A nanobody against the endoribonuclease YbeY

The target is the endoribonuclease YbeY from an unclassified Chloroflexota bacterium, and the sequence used may be one domain of the protein.

Target sequence: MESVIVEIANPHKYPIVINPSLLINTVLNFQNFHKNAEVSLSFINEAKISKLYKQYFGYAHVTDVLSFPSGEINPENGHIYLGDILIAYPFVVKQAKTLGNELSDELSLLIIHGLLHLLGFDHDTKEKNDEMWALQKEIMKALEIQITRFPE

The binder is a 124-residue nanobody, with starting sequence: QVKLEESGGGLVQAGGSLRLSCAASERKVGALSAAWFRQAPGAEREFVAVIRFITDKTYYADSVKGRFTISRDNAKVTVYLQMNNLKREDTAVYFCAVGVQTYEYQNGPIVDYWGQGTQVTVSS

Numbering runs sequentially along each chain rather than by an antibody scheme. The target's site combines a helical segment bearing Y56 and F57, strands bearing F68, Y81, L86 and the acidic E7, E38, E72 and D84, and a loop bearing P75 and E76. The nanobody meets it with its variable loops, CDR1 to CDR3, and part of its framework. All structures and changes in binding described here are predictions, and none is a measurement. Each trial modifies the running best and is compared with it.

Trial 1. G99R replaces a binder glycine in CDR3 that has no lasting contact with the target. The change seems to help predicted binding and enters the running best. R99 hydrogen-bonds to the backbone of target S70 and lies against E72, while binder I110 gains contact with target P69. A long, positive side chain probably suits this unfilled space beside an acidic residue.

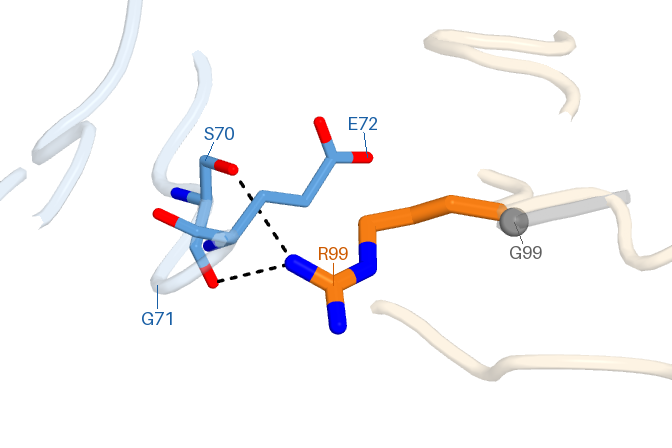
G99R near target S70, G71 and E72, with the old residue in gray, the new side chain in orange and target residues in blue. Dashes in these pictures mark polar contacts in a single prediction; the text follows the consensus of the predictions, so the two can differ.

Trial 2. L32A+Y105D alters a CDR1 leucine that rests on target Y56 and F68 and a CDR3 tyrosine that grazes target F57. The pair is predicted to hurt binding and is dropped. A32 only brushes target P69, and D105 makes no stable contact. Lost hydrophobic packing at position 32 is a plausible cause, although neither replacement is tested alone.

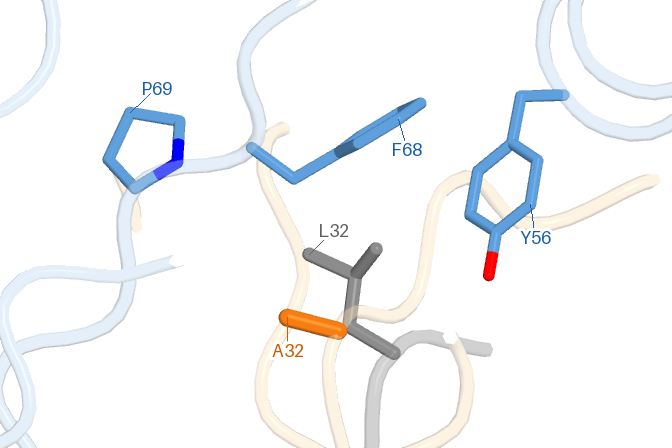
L32A with target Y56, F68 and P69.

Trial 3. Y59N+Q106V replaces a CDR2 tyrosine lying on target N74, P75 and E76, and a CDR3 glutamine that touches target F57 and forms a backbone hydrogen bond with H117. The pair is likely a large setback for predicted binding and is discarded. No reliable binding arrangement emerges. Asparagine may be too small and polar to cover the proline as a ring does, but the valine could also contribute.

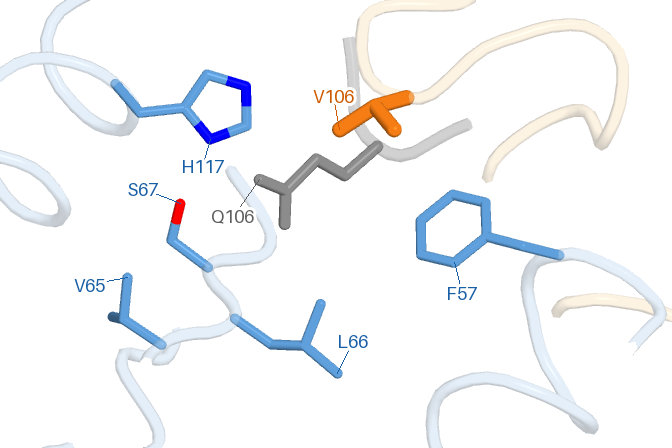
Q106V with target F57, V65, L66, S67 and H117.

Trial 4. I54K changes a CDR2 isoleucine nestled among target Y56, F68, D84 and L86. Within the binding region, this replacement is computed to disfavor binding strongly, and it is set aside. The variant cannot be placed on the target with confidence. Burying a charge in a mostly hydrophobic pocket presumably costs more than the nearby D84 can repay.

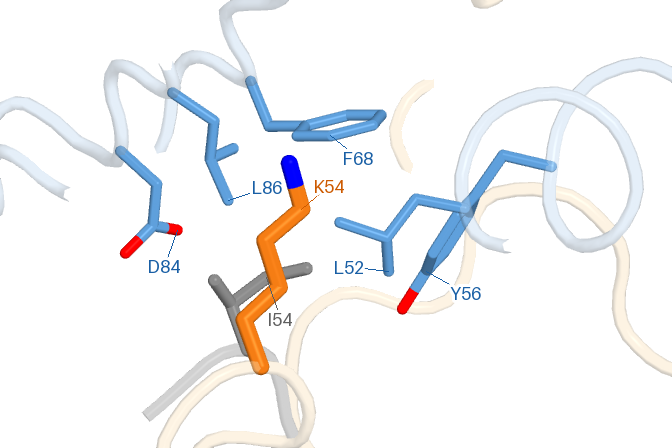
I54K, laid onto the earlier design's pose, with target L52, Y56, F68, D84 and L86.

Trial 5. R52K+N107F alters a CDR2 arginine that forms salt bridges with target E38 and E72 and leans on Y81, and a CDR3 asparagine that hydrogen-bonds to target H117 and touches D124. The change seems to hurt predicted binding greatly and is not retained. The modelled position of the binder is uncertain. Lysine may fail to span both glutamates as arginine's broad charged group does, or phenylalanine may fit poorly in polar surroundings.

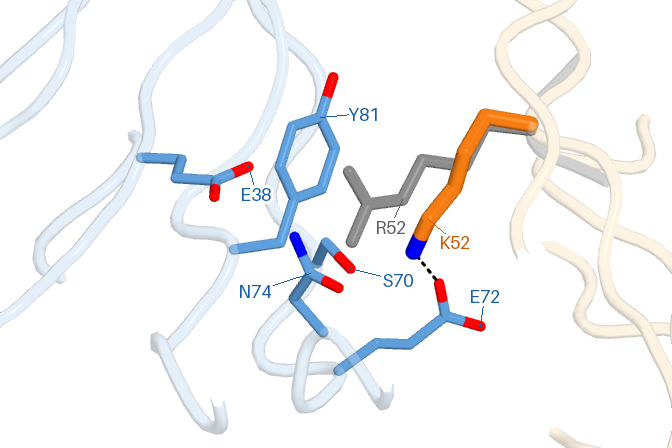
R52K with target E38, S70, E72, N74 and Y81.

Trial 6. Q106G+N107G removes adjacent CDR3 side chains, the first touching target F57 and H117, the second H117 and D124. The pair is predicted to help binding and joins G99R in the running best. The glycines contribute almost no contact, and binder I110 leaves target P69. However, binder Q101 now meets target Y56, and binder Y103 settles on target F57 and G58. Added flexibility may let the loop lie against the aromatic patch, though neither glycine can be credited separately.

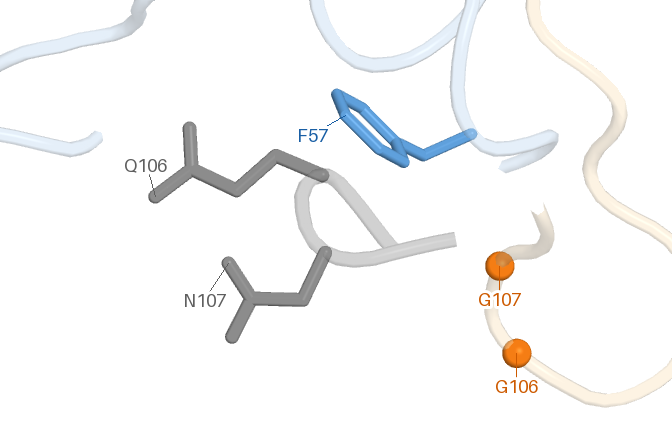
Q106G+N107G near target F57, with the old binder laid onto the new pose.

Trial 7. F53V shrinks a CDR2 phenylalanine that only skims target Y56. It is likely a setback for predicted binding, so F53 stays. Valine lightly touches target Q55 and Y56, but binder R99 loses a hydrogen bond to target S70 and its salt bridge with E72, and binder Q101 leaves target Y56. Local contacts explain little here; the ring may instead support the neighboring loops.

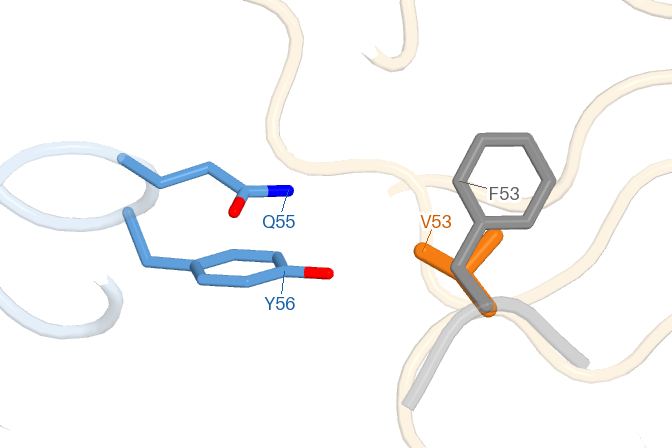
F53V with target Q55 and Y56.

Trial 8. Y103T replaces the CDR3 tyrosine that spans target Y56, F57 and G58. At this position, threonine is computed to disfavor binding and is not adopted. It reaches only Y56, and binder Q101 loses target F57, although binder I110 regains target P69. A short side chain apparently cannot cover the surface that the ring does.

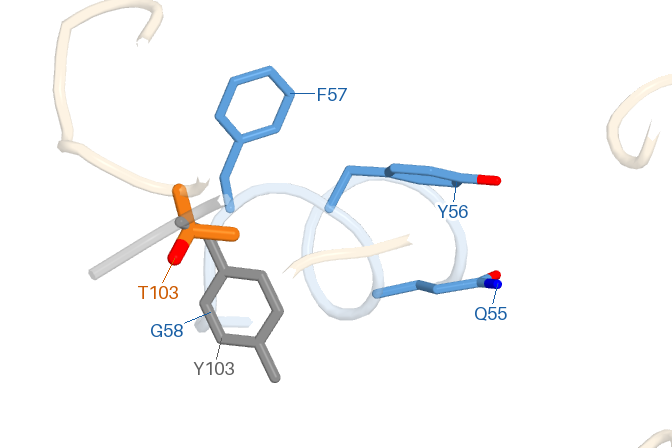
Y103T with target Q55, Y56, F57 and G58.

Trial 9. G30P replaces a CDR1 glycine at the fringe of target Q55 and Y56. The change seems to hurt predicted binding, and the glycine is kept. Proline sits against Y56, while binder R99 loses a hydrogen bond to target S70. The added contact does not explain the decline, which may reflect proline's restriction of the backbone.

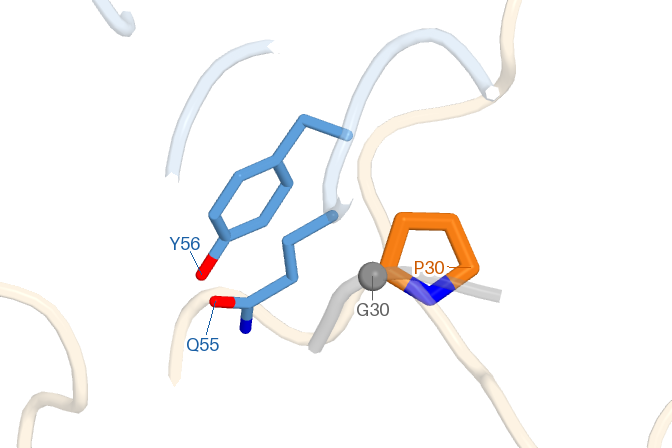
G30P with target Q55 and Y56.

Trial 10. R99K replaces the CDR3 arginine that hydrogen-bonds to target S70 and forms a salt bridge with E72. Predicted binding hardly changes, and the running best keeps arginine. Lysine still lies against E72 but makes neither the hydrogen bonds nor the salt bridge, and binder Q101 loses target F57. This suggests that length and positive charge matter more here than any particular bond.

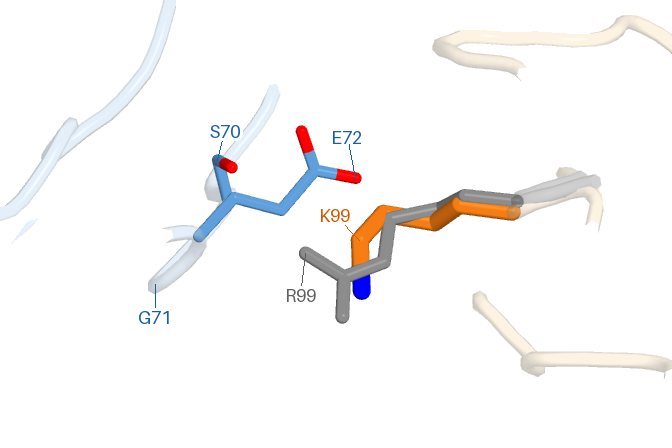
R99K with target S70, G71 and E72.

Trial 11. F53V+Y103V replaces the CDR2 ring that grazes target Y56 and the CDR3 ring covering target Y56, F57 and G58. The pair is likely a setback for predicted binding and is dropped. Both valines make only glancing contact, and binder Q101 loses target Y56 and F57. Reduced coverage of the aromatic patch is a plausible factor, but F53V is unfavorable alone, so the share of Y103V is unknown.

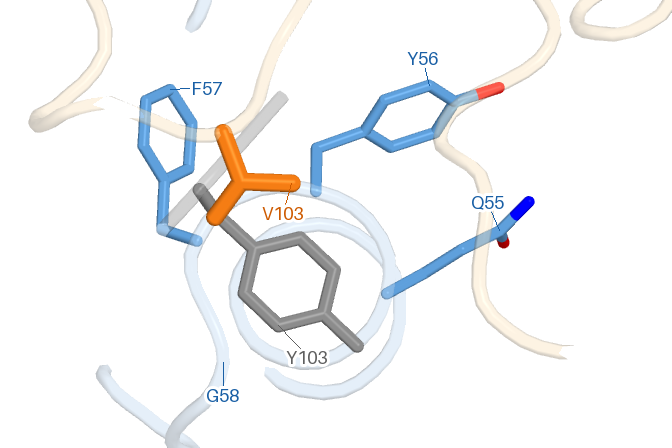
Y103V with target Q55, Y56, F57 and G58.

Trial 12. F53V+G108S combines the same CDR2 replacement beside target Y56 with one at a CDR3 glycine that has no persistent contact. Together they are computed to disfavor binding and are not carried forward. V53 still skims Y56, and S108 finds no partner. Binder G107 gains a backbone hydrogen bond to target D124, but binder L32 leaves target Y56 and binder R99 loses its salt bridge. The serine apparently does not offset F53V.

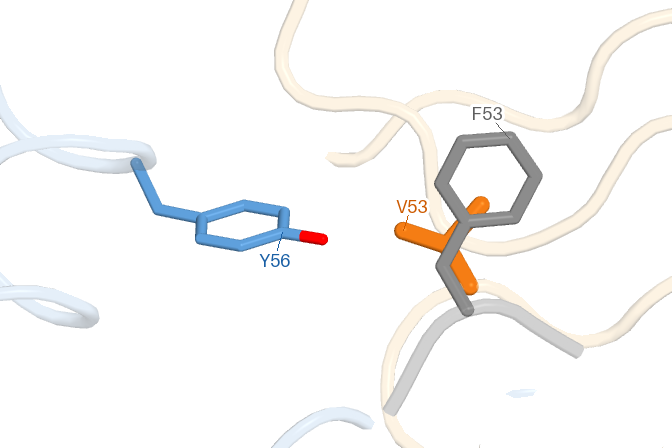
F53V with target Y56.

Trial 13. T55R+Y103M alters a CDR2 threonine at the edge of target S40, Y81 and D84, and the CDR3 tyrosine on target Y56, F57 and G58. The change seems to hurt predicted binding severely and is discarded. R55 forms a salt bridge with target E7 and a hydrogen bond with S40, but M103 merely brushes F57. The binder shifts, parting its Y59 from target E76 and breaking the salt bridge of its R99. The new polar contacts may come at the expense of overall fit, with either replacement potentially responsible.

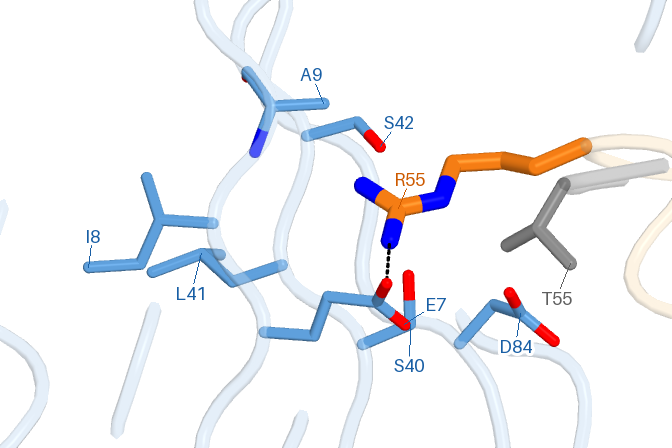
T55R with target E7, I8, A9, S40, L41, S42 and D84.

Trial 14. R99Y+Q101V replaces the CDR3 arginine bonded to target S70 and E72 and the CDR3 glutamine resting on target Y56 and F57. The pair is predicted to hurt binding greatly and is set aside. Y99 scarcely reaches E72, V101 has no stable contact, and the binder moves, with its Y103 leaving target G58. Lost charge at position 99 and lost reach at 101 are both plausible causes.

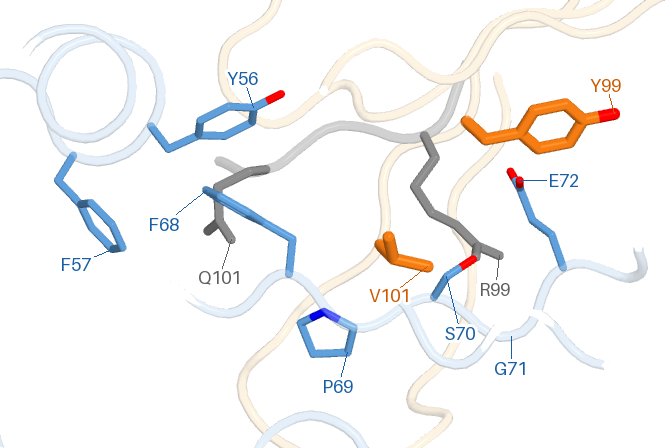
R99Y+Q101V with target Y56, F57, F68, P69, S70, G71 and E72.

Trial 15. Y59W enlarges the CDR2 ring lying on target N74, P75 and E76. It is likely a large setback for predicted binding, so tyrosine remains. Tryptophan keeps N74 and P75 but exchanges E76 for Y81. Binder R52 gains a salt bridge with target D84, while binder R99 loses its bridge to target E72 and binder Q101 leaves target Y56. The bulkier ring probably disturbs the fit across the interface.

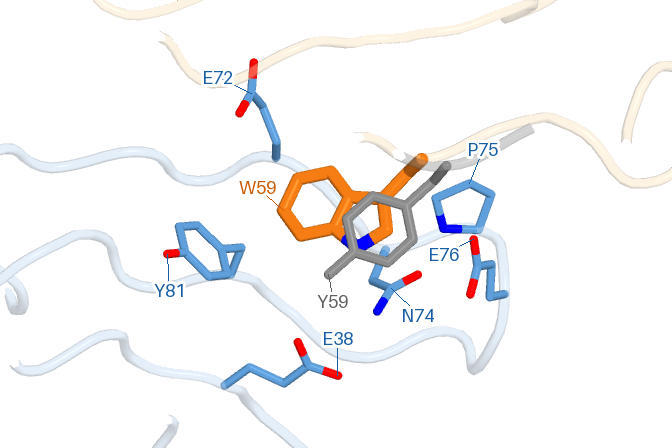
Y59W with target E38, E72, N74, P75, E76 and Y81.

Trial 16. T102Y+Y103L moves the CDR3 tyrosine by one position, replacing a threonine that grazes target Y56 and the ring spanning target Y56, F57 and G58. The pair is computed to disfavor binding and is not retained. Y102 makes no lasting contact, and L103 holds Y56 and F57 but misses G58. Binder Q101 leaves target Y56, and binder R99 loses its salt bridge. A ring seems better placed at 103, although the replacements are not separated.

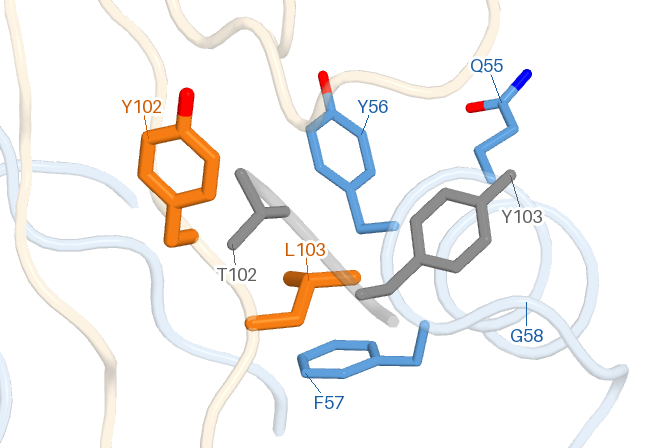
T102Y+Y103L with target Q55, Y56, F57 and G58.

The best design overall is that of trial 6, carrying G99R+Q106G+N107G. Its predicted binding is far better than that of the starting design, and its interface is modelled with moderate confidence.

Final sequence: QVKLEESGGGLVQAGGSLRLSCAASERKVGALSAAWFRQAPGAEREFVAVIRFITDKTYYADSVKGRFTISRDNAKVTVYLQMNNLKREDTAVYFCAVRVQTYEYGGGPIVDYWGQGTQVTVSS

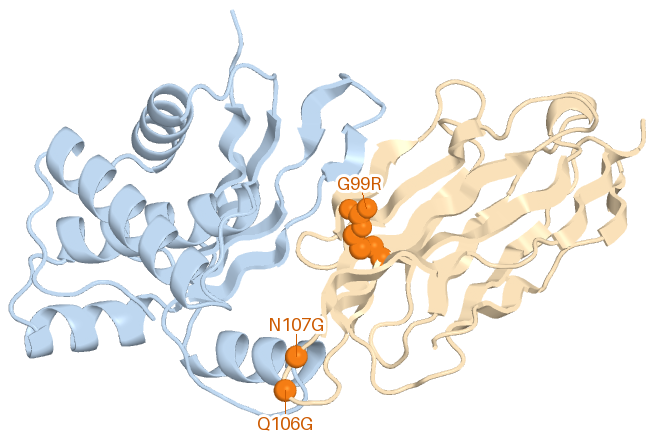
The final complex, with the target in pale blue, the binder in pale orange and side chains that differ from the start as orange spheres.

The predictions favor a binder that covers the target's aromatic patch and sets positive charges beside its glutamates. Around target Y56, F57 and F68, they favor hydrophobic side chains at binder positions 32 and 54, glutamine at 101 and tyrosine at 103, with glycines at 106 and 107 that may let CDR3 settle. On the acidic side, they favor arginine at binder position 52, between target E38 and E72, and arginine or lysine at 99. Binder K57 and K65 pair with target E7 and E76 but are untested. The target's P75 loop suits tyrosine at binder position 59. The evidence for positions 32, 52, 101, 106 and 107 comes only from paired replacements.

In the binder, the predictions argue against a charge at 54, tryptophan at 59, proline at 30, and shrinking the rings at 53 or 103. New contacts appear to be worth little when they displace those already holding the binder on the target.